Side-chain substitutions in a nanobody designed against a plant dUTPase

The starting design was a 119-residue nanobody modelled with all three CDRs against strands and loops of its target, deoxyuridine 5'-triphosphate nucleotidohydrolase from Pentapetalae. All structures and binding effects described here were predicted, and none was measured.

Starting nanobody: QLQLVESGGGLVQPGGSLRLSCEASGSTDGILLTAWYRQAPGKQRELVAWITDSDNTKYADSVKGRFTISRDNAKNTVYLQMNSLRPEDTAIYYCAAMQVLGDRLYFHWGKGTPVTVSS

Target: MVSFFFFTIICYHCILRSAAETKVPARGKALVPTDLSIAIPEGTYARIAPRSGLAWKHSMDVGAGVIDADYRGPVGVILFNHSDVDFVVKVGDRIAQLIIEKIVTPDVLEVENLDSTVRGEGGFGSTGV

Backbone model:
């Protein structure tokens, strides 16, 4: 078991590696466990993101991937395989990246009307794109 | 609420065998992985083995070839067959499970079952 007291939020060295050989079936999915457990700051969450090479070359995608600040179990990567060929993850393979993001979680207020904004009304209540 | 109950621990001579059981009950949907951990007195809890919902497995190097993890979905039970037991295998063995329930990920622990290997 590997434990840290935290992951840095700039994470360009925060690669998740597979803890075991795992087959991701063609057009299917699999959980790829890691040997990592993390403690992240309150007011953040961790996001498991695809690696561009794995996505482009092998059609791998990451499903789910939200790790709440109070989760202390092992980190697992859900890989979806969008190709017609089984993909075998080997022990130690770099399977995803981990990004720690600051968030706000405000209370939800239900209202009958939204306020007007400087951008005005349009589309999704604004004129932006 | 997911509950995990271990059984099958006990006292056994070196070279003997035990089979541990971990029965899951309550809200059992969404279990992605079930694992066995162990903790010897004065030591950190360590992974022994896990099995995923797709039957992929991993073993700690110290137990490879001697222990086998398996799953019986009809009984919501994961087993750890422990063969060729050594005094170093003496520990409290804990079942644990990774579960997705609703929008959240949970990691649950059982209460543990003690295993003692001694003459």
């Amino acid at each position: 078991m590997v434990s840290f007291f935290f992951f840095t939020i700039i994470c360009y060295h925060c690669i998740l590696r597979s803890a075991a050989e795992t087959k991701v079936p063609a057009r299917g999915k699999a959980l790829v466990p890691t040997d990592l457990s993390i403690a992240i700051p309150e007011g953040t969450y961790a996001r498991i993101a695809p690696r561009s090479g794995l996505a482009w070359k092998h059609s791998m995608d990451v499903g789910a991937g939200v790790i709440d600040a109070d989760y202390r179990g092992p980190v697992g990567v859900i890989l979806f395989n969008h190709s017609d060929v089984d993909f075998v993850v080997k022990v130690g393979d770099r399977i995803a990246q981990l990004i720690i993001e600051k968030i706000v979680t405000p209370d939800v207020l239900e209202v009958e009307n939204l306020d007007s904004t400087v951008r005005g009304e349009g589309g999704f209540g604004s004129t932006g794109v | 609420q997911l509950q995990l109950v271990e059984s099958g621990g006990g006292l056994v001579q070196p070279g003997g065998s035990l089979r541990l059981s971990c029965e899951a009950s309550g809200s059992t949907d969404g279990i992605l992985l079930t694992a066995w951990y162990r903790q010897a007195p004065g030591k950190q809890r360590e992974l022994v083995a896990w099995i995923t919902d797709s039957d992929n497995t991993k073993y700690a190097d110290s137990v490879k070839g001697r222990f086998t993890i398996s799953r019986d979905n009809a009984k919501n039970t994961v087993y750890l067959q422990m063969n060729s037991l050594r005094p170093e295998d003496t520990a409290i063995y804990y079942c644990a499970a990774m579960q997705v329930l609703g929008d959240r990920l949970y990691f649950h622990w059982g209460k543990g079952t003690p295993v003692t290997v001694s003459s």

With each chain numbered sequentially, binder Leu32, Leu33, Trp50, Thr52 and Met98 covered a nonpolar patch formed by target Ala20, Leu31, Pro33 and Pro74. In CDR3, Leu105 and Phe107 met target Tyr71. Binder Lys58 and Arg104 formed salt bridges with target Asp35 and Asp68, respectively. Each round compared one binder substitution with the template, the best design up to that point.

Round 1 introduced p.Phe107Trp in CDR3, and computed binding went up. Both rings lay against target Tyr71, Gly73 and Pro74, so the larger indole probably covered the same loop more fully. Trp107 entered the template.

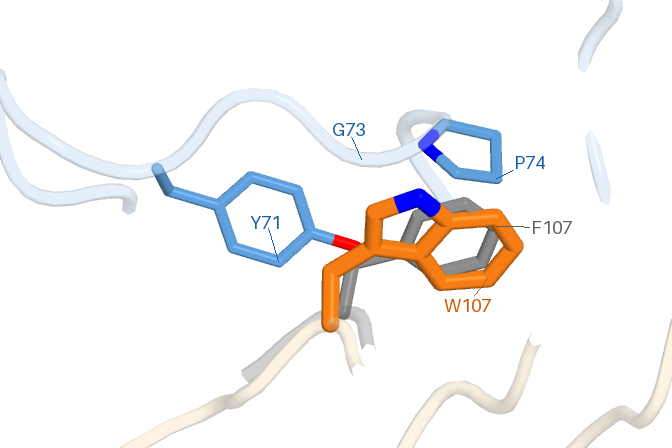
Binder p.Phe107Trp (old side chain gray, new orange) beside target Tyr71, Gly73 and Pro74 (blue). Only one of the repeated predictions is pictured each time, with dashes for its possible hydrogen bonds; the description keeps to bonds found in a majority of the models.

In round 2, p.Asn56Tyr in CDR2 left the score about level. Tyrosine kept asparagine's contact with target Thr22, reached Lys23 and hydrogen-bonded to its backbone. These additions brought no evident benefit, and Asn56 stayed.

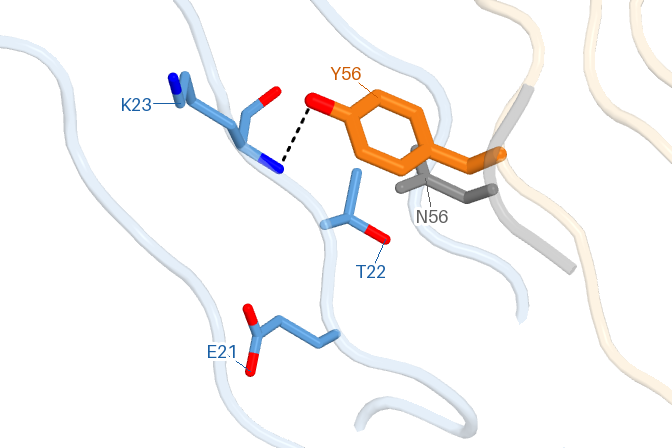
Binder p.Asn56Tyr with target Glu21, Thr22 and Lys23.

Round 3 tested p.Leu33Ile in CDR1, a large predicted loss. Leucine had rested on target Leu31 and Pro33, whereas the variant could not be placed reliably. Branching nearer the backbone may have disturbed the fit, although no dependable structure supported that inference.

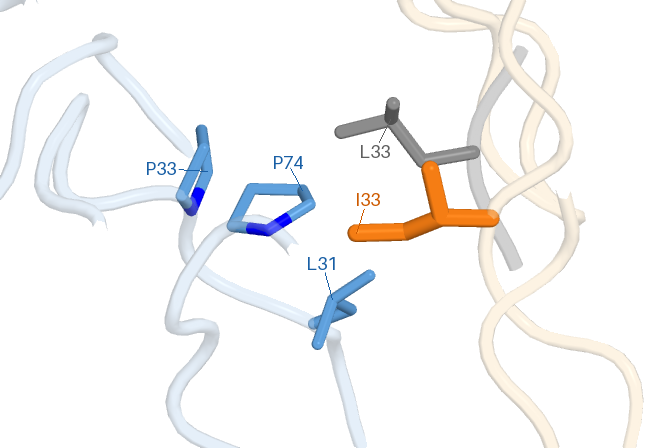
Binder p.Leu33Ile with target Leu31, Pro33 and Pro74.

The CDR3 substitution of round 4, p.Leu105Gln, was favored by the calculation and retained. Leucine had touched only target Tyr71. Glutamine also met Ile67 and Gly76 and hydrogen-bonded to the backbone of Ala64 and Gly76, while its main chain paired with that of Val66. Its amide plausibly satisfied polar backbone groups that leucine could not. The whole nanobody shifted as well: binder Asn56 moved from target Thr22 to Ala20 and Glu21, binder Met98 reached target Gly76, and binder Leu33 and Trp50 left target Pro33 and Ala20, respectively.

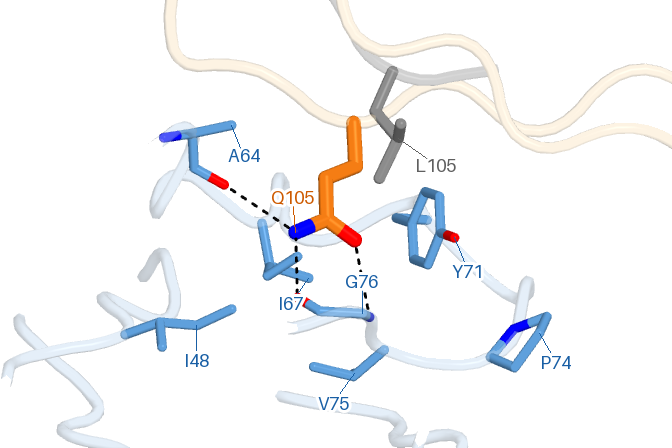
Binder p.Leu105Gln among target residues including Ala64, Ile67, Tyr71 and Gly76.

With p.Trp107Glu in round 5, computed binding went down. Glutamate hydrogen-bonded to the backbone of target Arg72 and Gly73 but gave up the indole's contact with Pro74, and binder Met98 lost target Pro74 and Gly76. Aromatic coverage appeared to matter more on this loop than added hydrogen bonds.

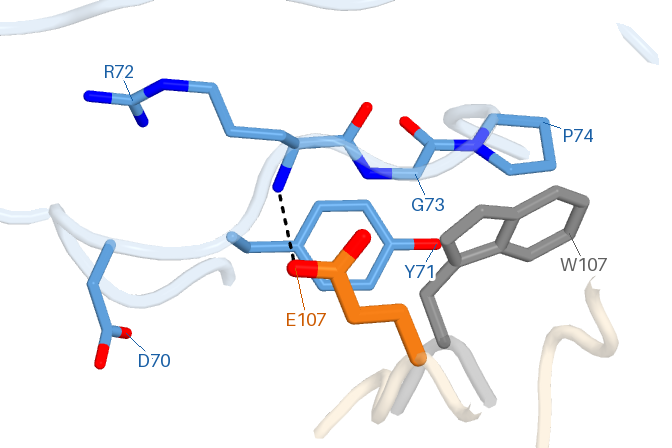
Binder p.Trp107Glu against the target loop from Asp70 to Pro74.

Round 6, p.Asn56Gln, made little difference to the prediction and was not adopted. The longer amide kept the hydrogen bond to the target Glu21 backbone and traded contact with Ala20 for packing and a hydrogen bond at Thr22, apparently an even exchange.

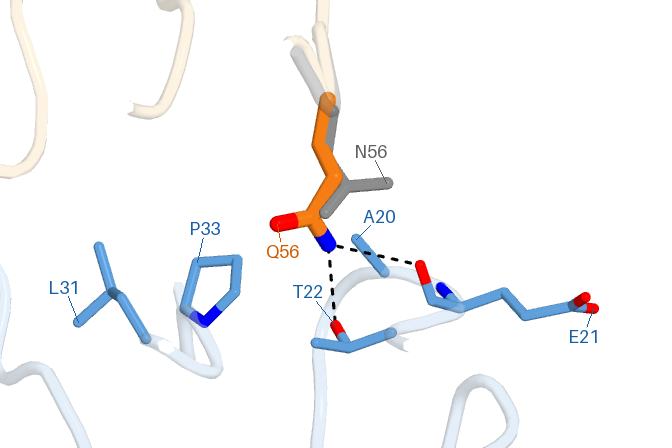
Binder p.Asn56Gln near target Ala20, Glu21 and Thr22.

In round 7, p.Gln105Arg was far inferior by the score. Arginine still bonded to the backbone of target Ala64 and Gly76, but lost the main-chain pairing with Val66 and the packing against Ile67 and Gly76. Binder Leu32 and Asn56 also lost contacts. The site seemed poorly suited to a longer, charged side chain.

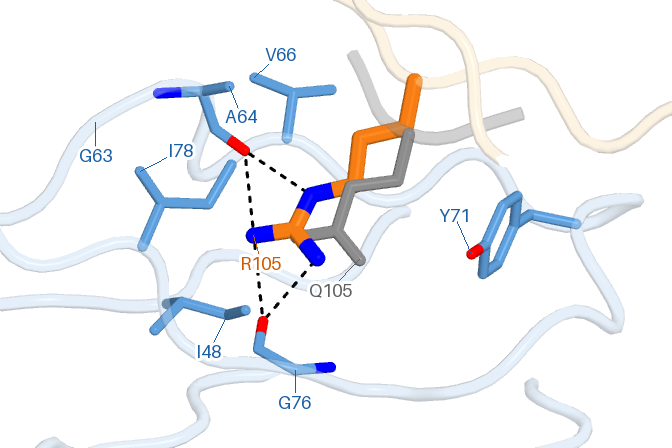
Binder p.Gln105Arg among target residues including Ala64, Val66, Tyr71 and Gly76.

Round 8 placed p.Thr52Met in CDR2 and gave a predicted loss. Methionine touched the same target residues as threonine, Leu31 and Pro33. Binder Val100 and Asp103 gained contacts while Leu32, Asn56 and Met98 lost some, suggesting that the extra length unsettled the surrounding fit.

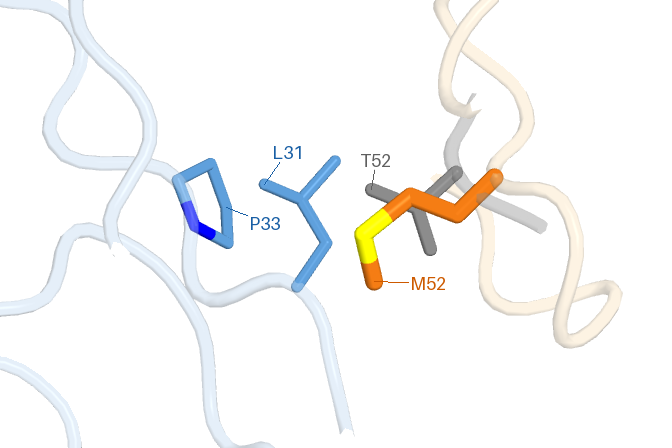
Binder p.Thr52Met with target Leu31 and Pro33.

For p.Asp103Met in CDR3, round 9 returned essentially unchanged computed binding. Aspartate had made main-chain hydrogen bonds with target Gly65 and Val66. Methionine kept only the latter but also leaned on Val66, and contacts elsewhere were both gained and lost. The template kept Asp103.

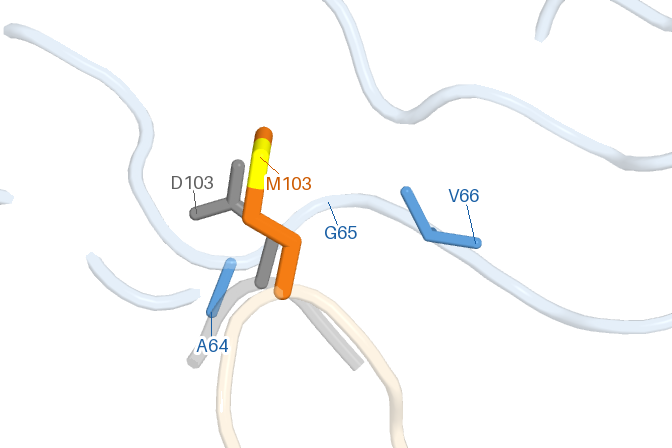
Binder p.Asp103Met beside target Ala64, Gly65 and Val66.

Round 10 brought p.Arg104Ile in CDR3, which the calculation disfavored. Isoleucine preserved the contact with target Val66 but could not form the salt bridge to Asp68. New contacts from binder Asn56 and Val100 apparently did not make up for the missing charge pair.

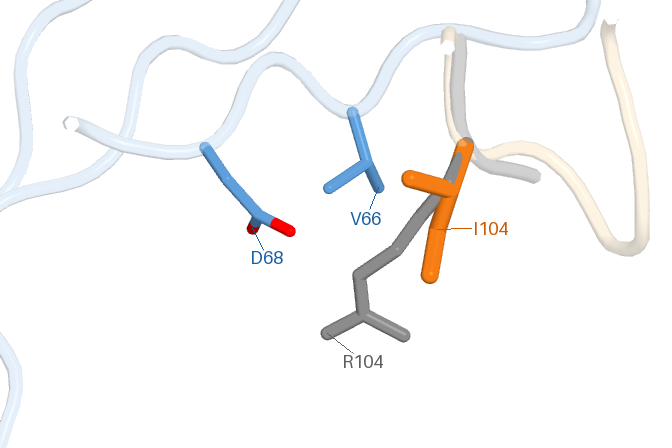
Binder p.Arg104Ile with target Val66 and Asp68.

In round 11, p.Leu32Phe in CDR1 scored about the same as the template. The ring retained leucine's contacts with target Leu31 and Ile78 and extended to Lys29. There seemed to be room for more bulk but no reward for it, and Leu32 remained.

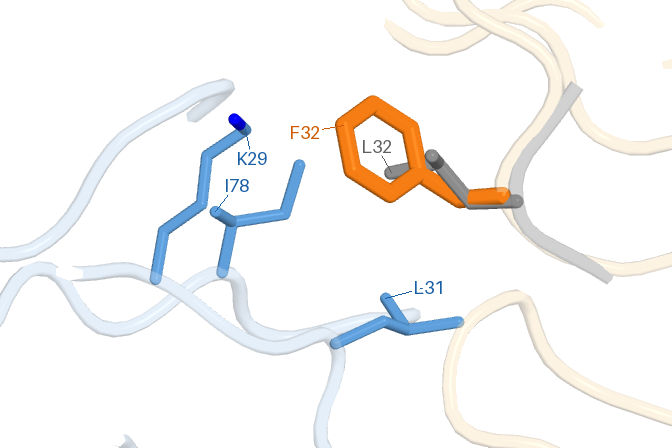
Binder p.Leu32Phe with target Lys29, Leu31 and Ile78.

After p.Arg104Leu in round 12, computed binding went down sharply. Like isoleucine, leucine kept target Val66 and forfeited the bridge to Asp68, again pointing to a need for positive charge. Binder Met98 also lost target Pro74, which may have contributed to the larger penalty.

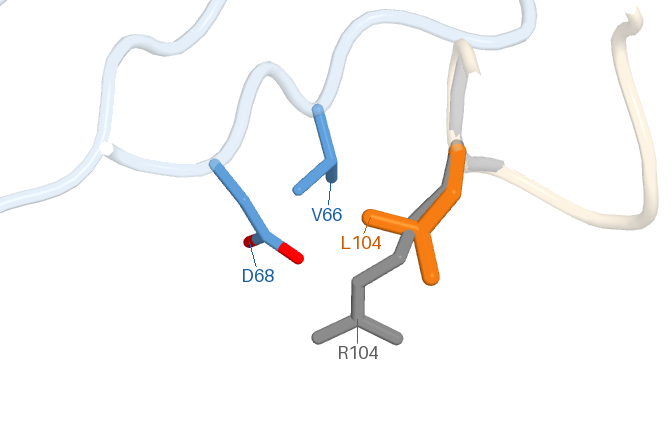
Binder p.Arg104Leu with target Val66 and Asp68.

Round 13 examined p.Leu32Ile, which was inferior by the score. Both isomers touched target Leu31 and Ile78. Elsewhere, target Ala20 passed from binder Asn56 to Trp50, and binder Val100 reached target Ala64. These contacts did not explain the loss.

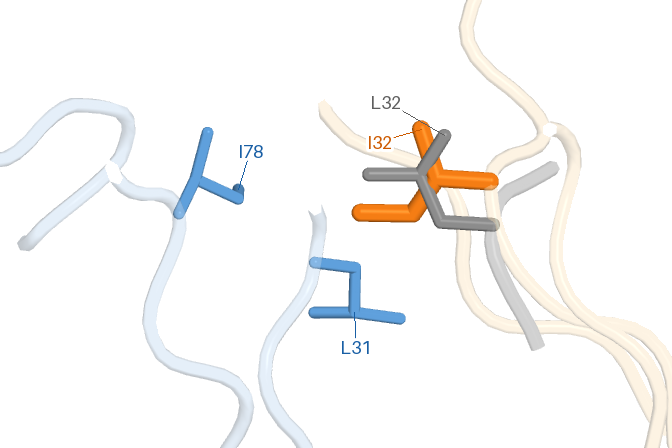
Binder p.Leu32Ile with target Leu31 and Ile78.

In round 14, p.Asn56Ile produced a predicted gain and joined the template. Isoleucine lay against target Thr22, abandoning asparagine's contact with Ala20 and hydrogen bond to the Glu21 backbone. Tyrosine and glutamine had also touched Thr22 without benefit, so that contact alone was no explanation. A compact, nonpolar side chain may have matched the threonine better.

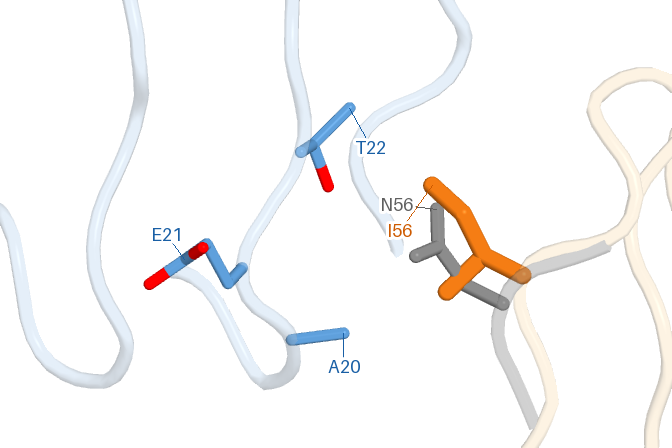
Binder p.Asn56Ile near target Ala20, Glu21 and Thr22.

Round 15 repeated p.Gln105Arg on the updated template, and the calculation strongly disfavored it. Arginine again lost the pairing with target Val66 and the packing against Ile67 and Gly76. Among other losses, binder Asp103 no longer bonded to target Gly65, consistent with disruption of the backbone pairing along CDR3.

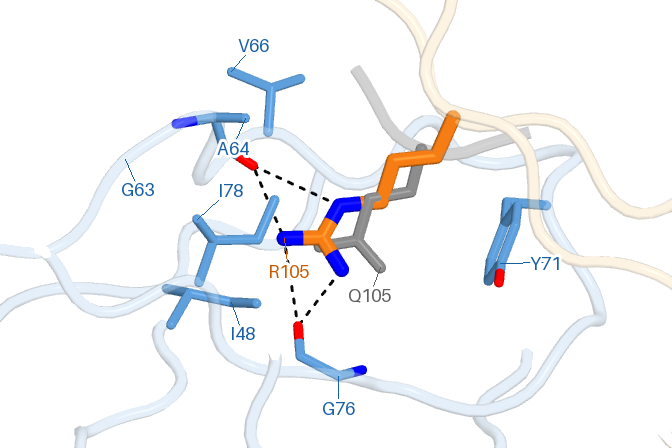
Binder p.Gln105Arg with nearby target residues including Ala64, Val66, Tyr71 and Gly76.

The substitution in round 16, p.Met98Phe in CDR3, caused a large predicted loss. Methionine had spanned target Leu31, Pro74 and Gly76, but no trustworthy arrangement emerged for the variant. A rigid ring may not have fitted where the flexible chain did.

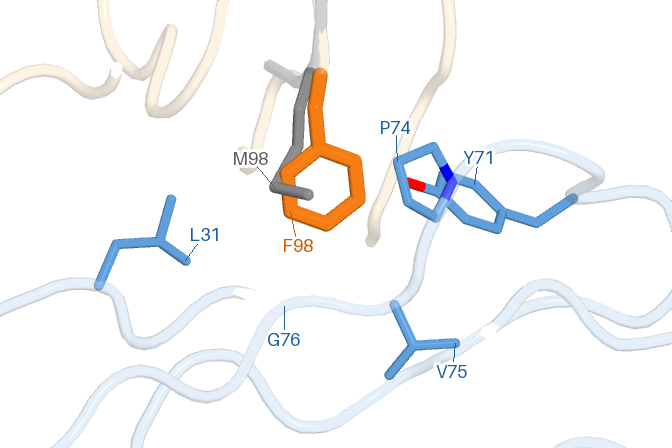
Binder p.Met98Phe, superimposed on the template's pose, near target Leu31, Pro74 and Gly76.

Round 17 tried p.Asp103Phe, with a neutral result by the score, and Asp103 stayed. Phenylalanine preserved the main-chain bonds to target Gly65 and Val66 and added packing against Val66. Together with the methionine result, this suggested that the position acted mainly through its backbone.

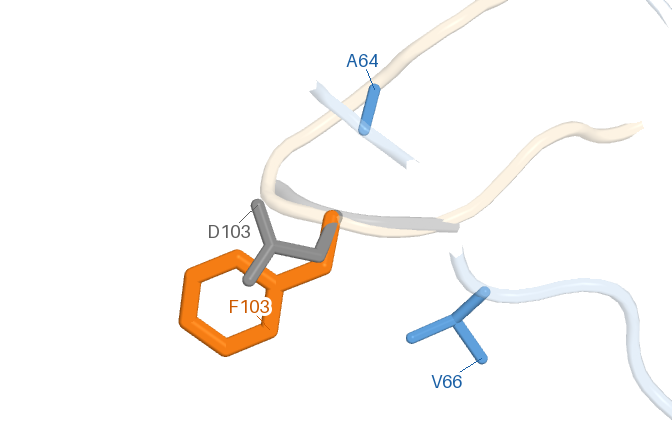
Binder p.Asp103Phe beside target Ala64 and Val66.

With p.Leu32Val in round 18, computed binding held roughly steady, and the template was unchanged. The shorter valine kept target Leu31 but no longer reached Ile78, so that contact seemed dispensable. Because valine also branches near the backbone, branching alone could not account for the earlier loss with isoleucine here.

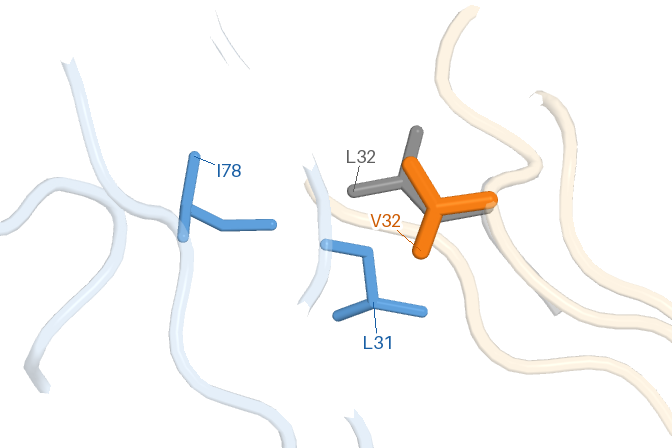
Binder p.Leu32Val with target Leu31 and Ile78.

The best design overall carried p.Asn56Ile, p.Leu105Gln and p.Phe107Trp. It was far superior to the starting nanobody by the score, and its interface was predicted with moderate confidence.

Final nanobody: QLQLVESGGGLVQPGGSLRLSCEASGSTDGILLTAWYRQAPGKQRELVAWITDSDITKYADSVKGRFTISRDNAKNTVYLQMNSLRPEDTAIYYCAAMQVLGDRQYWHWGKGTPVTVSS

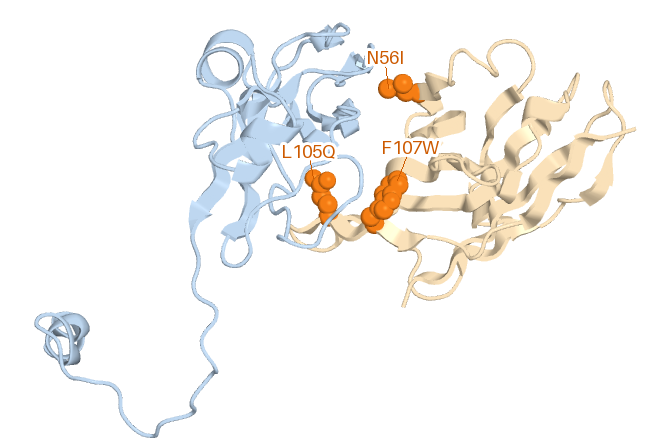
The final complex, with the target pale blue, the binder pale orange and its Ile56, Gln105 and Trp107 side chains as orange spheres.

Against this target, the predictions favored a CDR3 that combined backbone recognition, charge pairing and aromatic packing. That meant a neutral amide at binder position 105 for the backbone of target Ala64 and Gly76, arginine at 104 for target Asp68, and a large aromatic at 107 over target Tyr71, Gly73 and Pro74. Around target Leu31 they favored keeping binder Leu33, Thr52 and Met98, and beside target Thr22 they preferred a compact, nonpolar isoleucine at 56. Binder Trp50 and Lys58 engaged target Asp35 in the final model but were never varied. Binder position 103 tolerated methionine and phenylalanine, and position 32 accepted phenylalanine or valine but not isoleucine. The calculations argued most strongly against isoleucine at 33, phenylalanine at 98, leucine at 104 and arginine at 105, and also against methionine at 52, isoleucine at 104 and glutamate at 107.